# Side chain by side chain: an antibody Fv against a dinitrogenase cofactor biosynthesis protein

The target is a dinitrogenase iron-molybdenum cofactor biosynthesis domain-containing protein from Methanobacteriales, possibly a single domain of it.

Target sequence: MKICIPVTEERGMDSEVSEHFGKTPLFAFYDDEINELEIIKIGGRHSGGGLTPAEIAVNSDADILICANIGSKAINLLRTHGVDVLMGARGTVAETLNMLKRGELTGATNPCKGRH

Starting Fv: VH: QVQLLESGGKLVKPGGSLRLSCAASGFTKKPKISIWIRQAPGKGLEWISYITKFSTFIIYADSLMGRFTISRDNAKNSLYLQMNSLRTEDTAVYYCARWGLGIDLETGNLTFYNHWGQGTLVTVSS VL: DIVMTQSPLSLPVTPGEPASISCRSSQSAVDDDDLLFLEWYLQKPGQSPQLLIYLLSNRHSGVPDRFSGSGSGTDFTLKISRVEAEDAGVYYCMQRLEGYATFGGGTKVEIK

Folding the sequences together gives this model.
């Protein structure tokens, strides 16, 4: 499983999770099959002509995005392109991966499951 | 070689139930969306439902009125459609598909995965 | 719900001539984003649909450069610069927005 986590710093597993998906150019990509972590700085600003964070996640090899919070437009874009999303992450990348293992993360509340 | 194979299509009476299966082979880990689409004889394509790889998002077309349920088994690399309360207007070829957009982070190359099965015919008739 | 309306419903074409297929959505695309999740498919007789164009204007792998997609707002167009016999079939536009996929009604391209 390849996991994408928005972060505020480049400190490997100790990197802090960003409070909001759209507020950072830094993304941790973790592959749980080979136990490898890479942190990537994405150069484009939303208004500056590069891809948005949501577009980067859609275009990435990530299977799932784990974040603290995410806006409804971004979550709909990710889901439309098959990126699974979990919310409620806090602390570091390591702590977030432990929350995932313990089932402490939540799926997004909208749109309607089984309805639109 | 990537392949999707639908199965389980047959003749069923109105009000009946049927479960369709879609087996996938030859995929790497890239495609993220699994989809059911149908086509009534002589008609256009109609989207039915889709499910994300880890099932955090599932959605259905309003026209189904809660009669169908999509599911997947990642260990078997399989997609399912449980169809209940079947009506004559559900007569169609049912396709499974897998879609996804990927980027190779080392090269920046984009890959768009768009694969369809051959379809399985469901006939709902007295 | 978003409705995708295609025109014409049938398009007879002489080989070597251009063809143009229109697709109109009932609602504007989401926001001012540069990415429009609009796709074009060709379904040849007896076959599953095949992708021609994704993200409004990008040709899928192996699609000839005679195919081009364009549009903005609610109006989208597929153009074939010089139609060949192998281009016969039914063309569908499709929009993927907010977790939905909505197909147009189809345009049958026939070779005279």
């Amino acid at each position: 499983m390849k996991i994408c986590i928005p972060v505020t710093e480049e400190r490997g597993m100790d990197s802090e999770v960003s409070e909001h998906f759209g507020k950072t150019p830094l993304f941790a990509f973790y592959d749980d099959e080979i136990n490898e972590l890479e942190i990537i700085k994405i150069g484009g600003r939303h208004s500056g002509g590069g891809l948005t964070p949501a577009e980067i996640a859609v275009n990435s090899d990530a299977d799932i995005l784990i974040c603290a919070n995410i806006g409804s437009k971004a979550i709909n874009l990710l889901r439309t392109h098959g990126v699974d999303v979990l919310m409620g992450a806090r602390g570091t990348v390591a702590e977030t991966l432990n929350m995932l293992k313990r089932g402490e993360l939540t799926g997004a509340t909208n749109p309607c499951k089984g309805r639109h | 070689q990537v392949q999707l194979l639908e199965s389980g299509g047959k003749l069923v009476k109105p009000g009946g139930s049927l479960r369709l299966s879609c087996a996938a082979s030859g995929f790497t880990k890239k495609p993220k969306i699994s989809i059911w689409i149908r086509q009534a004889p002589g008609k256009g394509l109609e989207w039915i439902s889709y499910i994300t790889k880890f099932s955090t998002f599932i959605i259905y077309a309003d026209s189904l009125m809660g009669r169908f349920t999509i599911s997947r088994d990642n260990a078997k690399n399989s997609l399912y459609l449980q169809m209940n309360s079947l009506r004559t207007e559900d007569t169609a070829v049912y396709y499974c598909a897998r879609w996804g957009l990927g980027i190779d982070l080392e090269t920046g190359n984009l890959t768009f995965y768009n694969h369809w099965g051959q379809g399985t015919l469901v006939t709902v008739s007295s | 719900d978003i409705v995708m309306t295609q025109s014409p419903l049938s398009l007879p074409v002489t080989p070597g001539e251009p063809a143009s297929i229109s697709c109109r959505s009932s609602q504007s695309a989401v926001d001012d984003d540069d990415l429009l999740f609009l796709e074009w498919y060709l379904q040849k007789p007896g076959q599953s649909p095949q992708l021609l164009i994704y993200l409004l204007s990008n040709r899928h792998s192996g699609v000839p450069d005679r195919f081009s997609g364009s549009g903005s707002g609610t109006d989208f167009t597929l153009k074939i610069s010089r139609v060949e016999a192998e281009d016969a079939g039914v063309y569908y536009c499709m929009q993927r927005l907010e977790g939905y996929a909505t197909f147009g009604g189809g345009t049958k391209v026939e070779i005279k």

The target site spans helical stretches at Glu55–Asn59 and Ser72–His81, loops beside them, and strand residues Ile64, Asp84 and Leu86. Every structure and outcome here comes from computation, with nothing measured in a laboratory.

Numbering runs sequentially along each chain. Each step modifies the running best, initially the starting Fv, which cannot be placed reliably on the target.

## Step 1: heavy-chain Ser55 to Gly, Leu105 to Val, Leu110 to Ala; light-chain Arg96 to Tyr

These replacements are predicted to be deleterious and are dropped. Placement is uncertain before and after, so contacts offer no explanation.

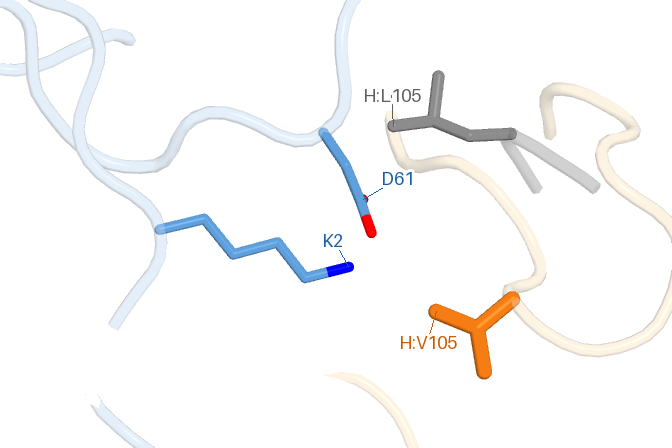
Heavy-chain Leu105 to Val near target Lys2 and Asp61, with the old binder overlaid on the new pose (old side chain gray, new orange, target blue). Dashes in these pictures mark polar contacts in a single prediction; the text counts only contacts that most of the models share.

## Step 2: heavy-chain Phe54 to Tyr, Phe57 to Arg

With this CDR-H2 pair, predicted affinity is higher, and both are kept. A credible pose emerges: Tyr54 rests against target Asp63, and Arg57 against target Asp84 and the like-charged Arg79. More polar side chains may suit this charged surface, though neither is tested alone.

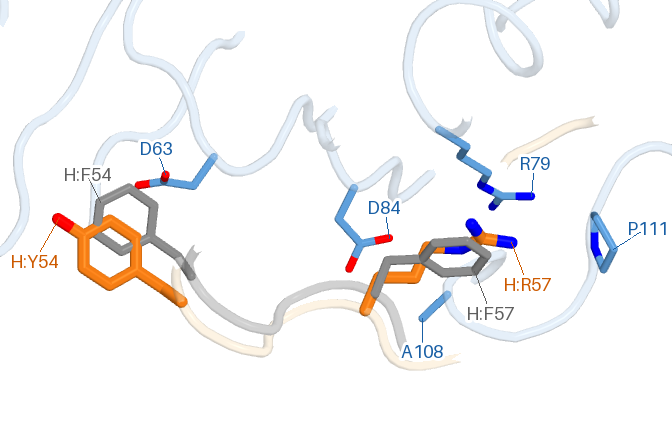
Heavy-chain Phe54 to Tyr and Phe57 to Arg near target Asp63, Arg79 and Asp84, with the old binder overlaid on the new pose.

## Step 3: heavy-chain Gly102 to Phe

Phenylalanine brings a predicted gain and stays. Both residues only graze target Asn59, so contacts do not explain it. Losing a flexible glycine might steady CDR-H3.

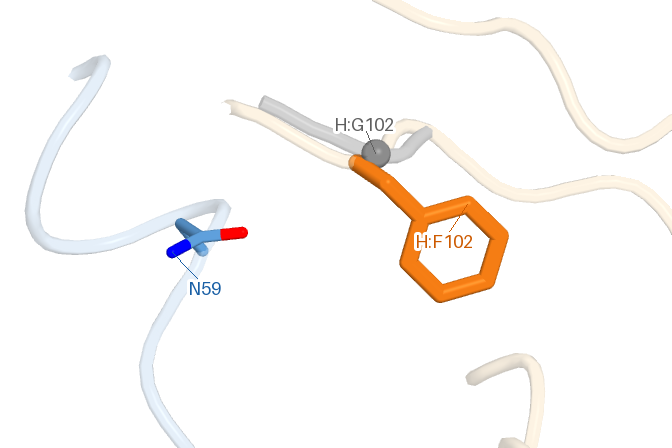
Heavy-chain Gly102 to Phe beside target Asn59.

## Step 4: heavy-chain Lys53 to Arg

Arginine here is predicted to be beneficial and joins the running best. In CDR-H2, lysine merely brushes target Asp63. Arginine forms salt bridges with target Asp61 and Asp63 and hydrogen-bonds to the Asp61 backbone. Its broad guanidinium group probably spans this acidic loop better.

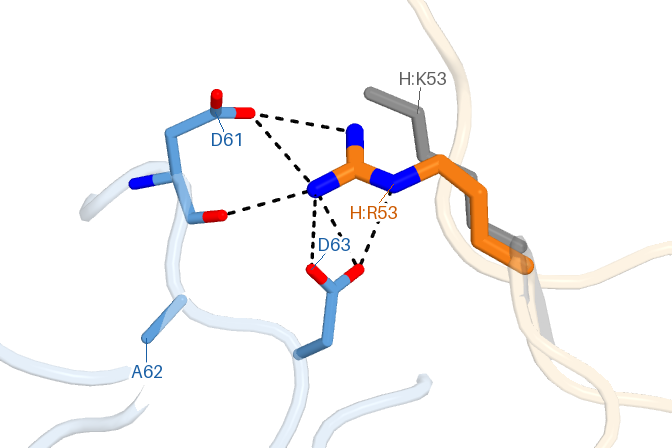
Heavy-chain Lys53 to Arg with target Asp61, Ala62 and Asp63.

## Step 5: heavy-chain Lys32 to Arg

The same replacement in CDR-H1 scores below the running best and is discarded. Lysine hydrogen-bonds to the target backbone at Val58, Ser60 and Ala62. Arginine keeps only Val58, adding a bond to the target's His81 backbone and a salt bridge with Asp61. Heavy-chain Arg53 also loses its backbone bond. The new links apparently fail to compensate.

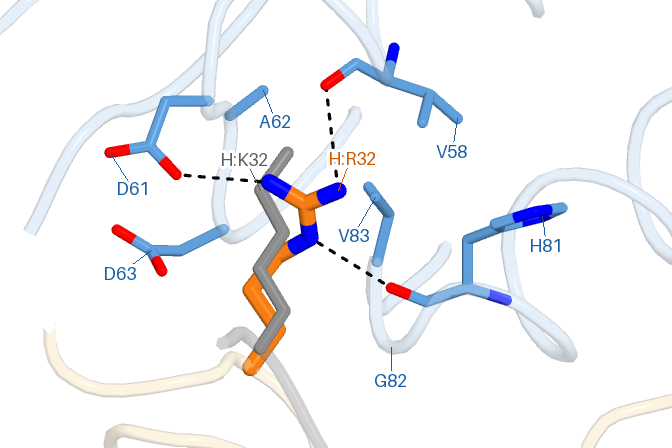
Heavy-chain Lys32 to Arg among target Val58, Asp61, Ala62 and His81.

## Step 6: heavy-chain Lys30 to Arg, Lys32 to Arg

Predicted affinity is lower with both arginines, so the lysines remain. Neither residue at position 30 engages the target consistently. Arg32 reaches the target backbone at Val58 and Ala62 but again misses Ser60, a possible common cause with step 5.

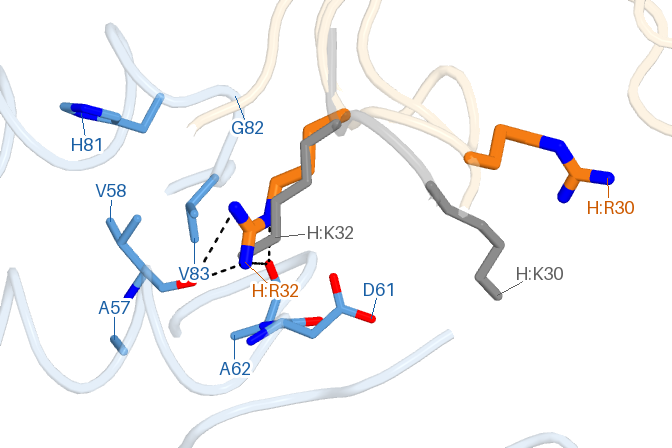
Heavy-chain Lys30 to Arg and Lys32 to Arg, with target Val58, Asp61 and Ala62.

## Step 7: heavy-chain Ile33 to Leu, Tyr50 to Leu, Phe102 to His, Phe112 to Val

The result is a large predicted loss, and the set is rejected. Leu33 adds contact with target His81, while Val112 gives up a faint one. Leu50 lacks the hydroxyl for tyrosine's bond to the target's Arg79 backbone, and heavy-chain Thr56 loses its bond to target Asp84. Those two bonds are plausible contributors.

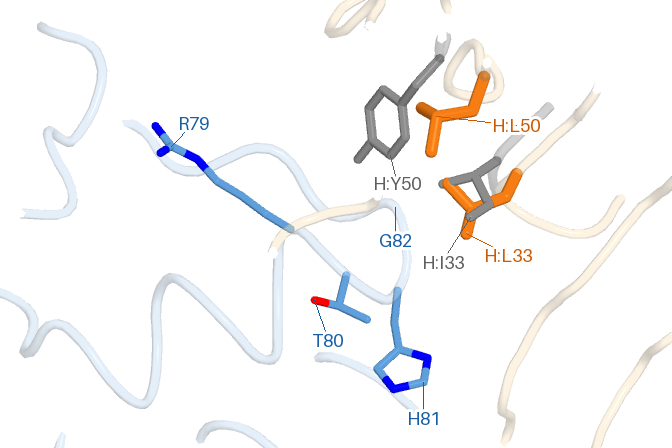
Heavy-chain Ile33 to Leu and Tyr50 to Leu beside target Arg79 through Gly82.

## Step 8: heavy-chain Thr56 to Gly, Arg57 to Lys, Leu101 to Val, Phe102 to Leu

This combination scores far below the running best and is set aside. Its pose is unreliable. Glycine cannot reproduce threonine's packing against target Ile64 or its side-chain bond to Asp84, but any of the four could be responsible.

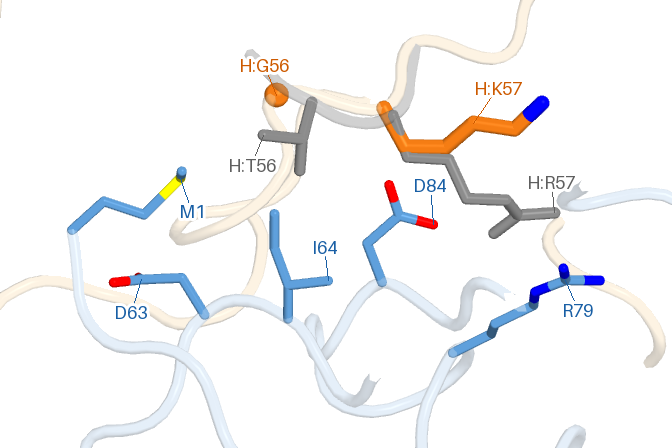
Heavy-chain Thr56 to Gly and Arg57 to Lys, overlaid on the earlier pose near target Ile64, Arg79 and Asp84.

## Step 9: heavy-chain Leu101 to Tyr; light-chain Glu98 to Leu

Together these are predicted to be strongly damaging, and neither is kept. Tyr101 extends its contact from target His81 to Thr80. In CDR-L3, Leu98 touches more residues than glutamate but forfeits the salt bridge with target Arg79 and a backbone bond to Thr80. Hydrogen bonds elsewhere vanish too, suggesting that extra packing cannot replace this polar network.

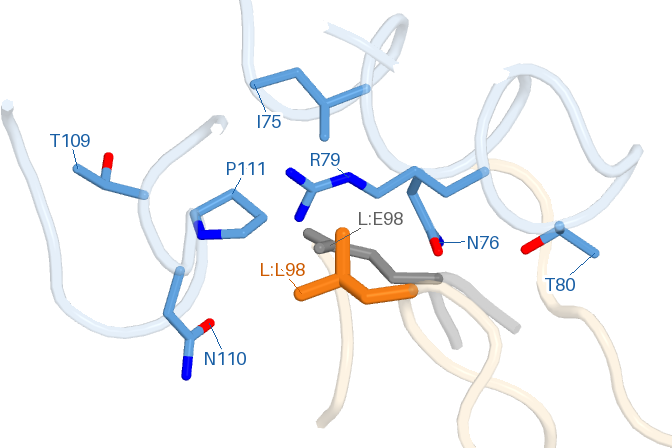
Light-chain Glu98 to Leu near target Asn76, Arg79 and Thr80.

## Step 10: heavy-chain Thr56 to Tyr

Predicted affinity is much lower with tyrosine, so threonine stays. The ring still meets target Ile64 and Asp84 and adds Met1, but the Asp84 hydrogen bond disappears. The pose shifts, and heavy-chain Arg57 loses contact with target Asp84. In this setting, the larger side chain seems poorly accommodated.

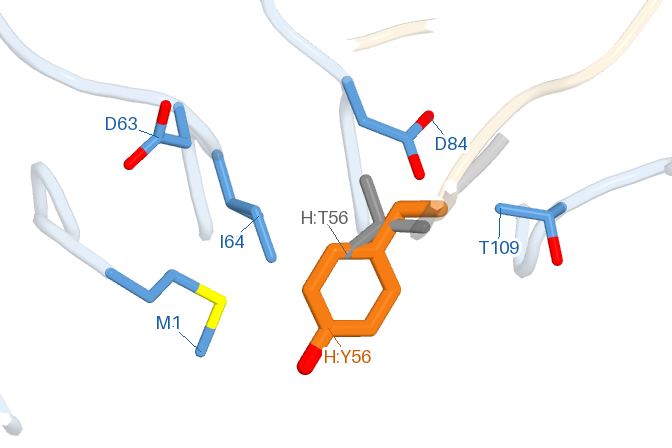
Heavy-chain Thr56 to Tyr with target Met1, Ile64 and Asp84.

## Step 11: heavy-chain Tyr50 to Ile, Thr56 to Arg

A large predicted loss rules out this pair. The Fv no longer docks convincingly. Both replacements remove hydroxyl-bearing residues that bond to the target, at Arg79 and Asp84 respectively, and their effects cannot be separated.

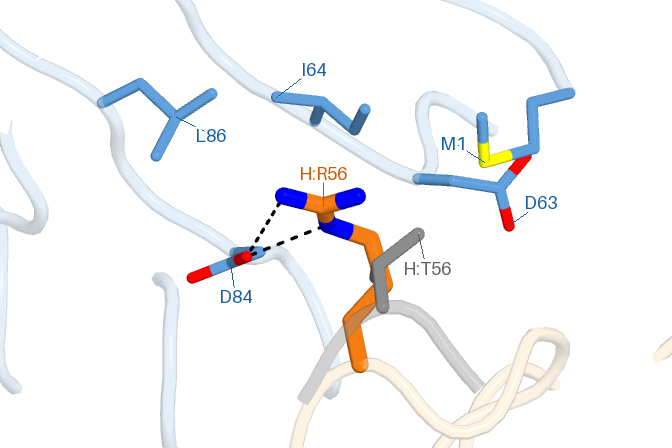
Heavy-chain Thr56 to Arg near target Asp63, Ile64 and Asp84.

## Step 12: heavy-chain Ile33 to Pro, Tyr50 to His, Leu105 to Ile; light-chain Glu98 to Leu

These four are predicted to be severely deleterious and go no further. No dependable pose remains. Tyr50 and Glu98 both hold target Arg79 in the running best, so replacing them together may matter, as may proline's constraint on CDR-H1.

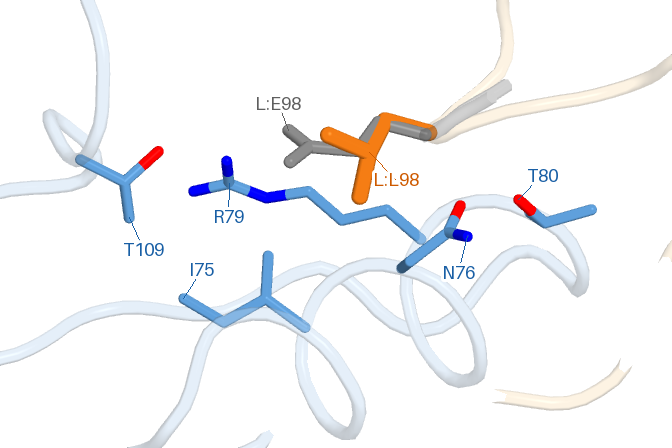
Light-chain Glu98 to Leu, overlaid on the earlier pose near target Asn76, Arg79 and Thr80.

## Step 13: heavy-chain Lys32 to Arg, Thr56 to Tyr, Leu105 to Glu; light-chain Leu97 to Phe

This set is predicted to be advantageous and becomes the running best. The pose shifts, and Arg32 now makes all three of lysine's backbone bonds, including target Ser60. Tyr56 extends to target Leu86, Leu100 and Lys113, and its backbone pairs with Thr109 and Asn110. Heavy-chain Thr52 gains a hydrogen bond to target Asp84.

Phe97 settles against target Asn76, while Glu105 abandons leucine's contacts with target Leu51, Ile56 and Asn59. Heavy-chain Arg53 releases target Asp61. Arg32 and Tyr56 each scored poorly alone, so their value appears to depend on context.

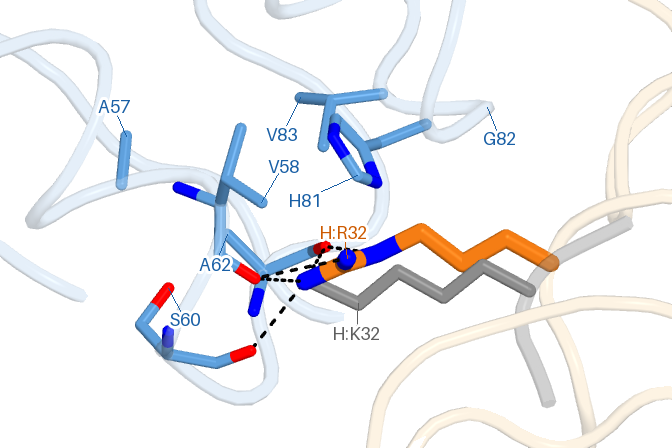
Heavy-chain Lys32 to Arg with target Val58, Ser60 and Ala62.

## Step 14: heavy-chain Tyr54 to Ala; light-chain Leu35 to Asp

The pair scores above the running best and is carried forward. Ala54 retains only glancing contact where tyrosine leaned on target Met1 and Asp63. Asp35, replacing an unengaged leucine, sits near the like-charged target Glu55. The benefit may be indirect: heavy-chain Arg53 recovers both links to target Asp61, and heavy-chain Tyr56 gains a backbone bond to target Asp84.

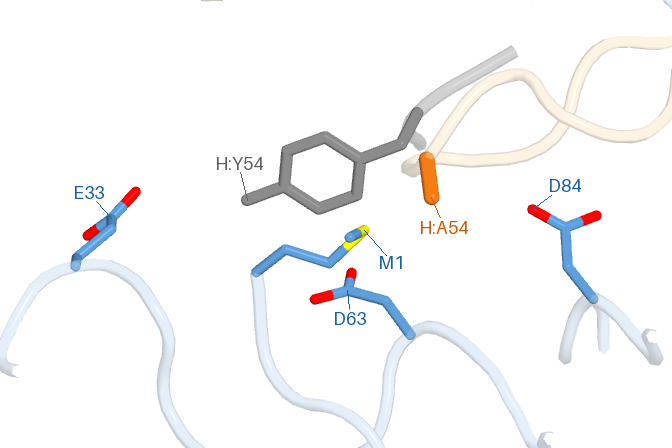
Heavy-chain Tyr54 to Ala near target Met1, Asp63 and Asp84.

## Step 15: heavy-chain Ile103 to Leu

Leucine is predicted to be neutral, and isoleucine remains. Contact with target Asn59 loosens, suggesting that this CDR-H3 position tolerates either shape.

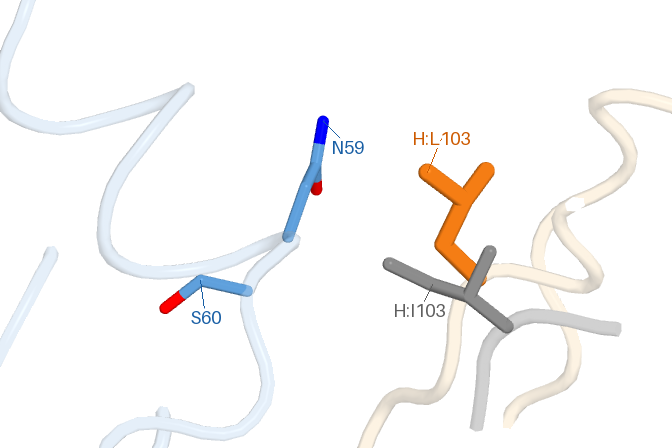
Heavy-chain Ile103 to Leu beside target Asn59 and Ser60.

## Step 16: light-chain Asp34 to Leu

This CDR-L1 replacement is predicted to be tolerated, without a gain, and is not adopted. It removes a salt bridge with target Lys73. Light-chain Asp33 also pairs with that lysine, which may make Asp34 dispensable.

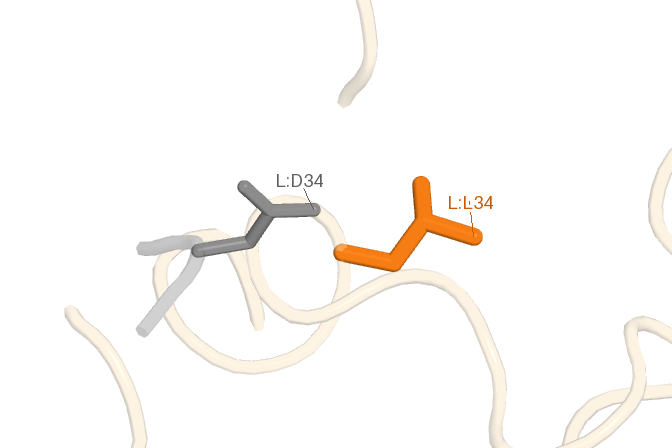
Light-chain Asp34 to Leu, with the old binder overlaid on the new pose and no target residue close enough to draw.

## What this target wants from a binder

The best design comes from step 14, with a confidently modelled interface and predicted affinity far higher than the start.

Final Fv: VH: QVQLLESGGKLVKPGGSLRLSCAASGFTKKPRISIWIRQAPGKGLEWISYITRASYRIIYADSLMGRFTISRDNAKNSLYLQMNSLRTEDTAVYYCARWGLFIDEETGNLTFYNHWGQGTLVTVSS VL: DIVMTQSPLSLPVTPGEPASISCRSSQSAVDDDDDLFLEWYLQKPGQSPQLLIYLLSNRHSGVPDRFSGSGSGTDFTLKISRVEAEDAGVYYCMQRFEGYATFGGGTKVEIK

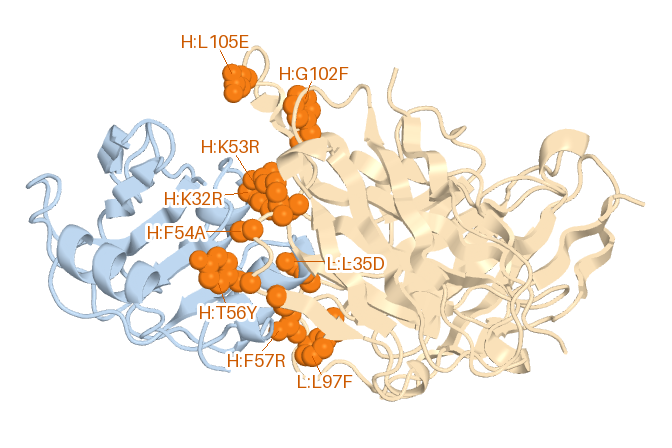
The final complex, with the target pale blue, the binder pale orange and changed side chains as orange spheres.

The predictions favor arginine at heavy-chain 53, facing target Asp61 and Asp63, and a basic residue at heavy-chain 32 that reaches the target backbone at Val58, Ser60 and Ala62. Around target Asp84, they favor a hydroxyl at heavy-chain 52 or 56. Tyrosine at 56 can cover the hydrophobic target residues Ile64, Leu86 and Leu100, but is favored only alongside other replacements. Heavy-chain Phe102 also helps, for unclear reasons.

On the target's helix, the modelled interface uses heavy-chain Tyr50 and light-chain Glu98 at Arg79, light-chain Arg96 at Thr80, and CDR-L1 aspartates at Lys73. Heavy-chain 103 and light-chain 34 have some latitude.

The predictions argue against replacing Tyr50 or Glu98, although neither was changed alone, and against trading hydrogen bonds and salt bridges for extra bulk.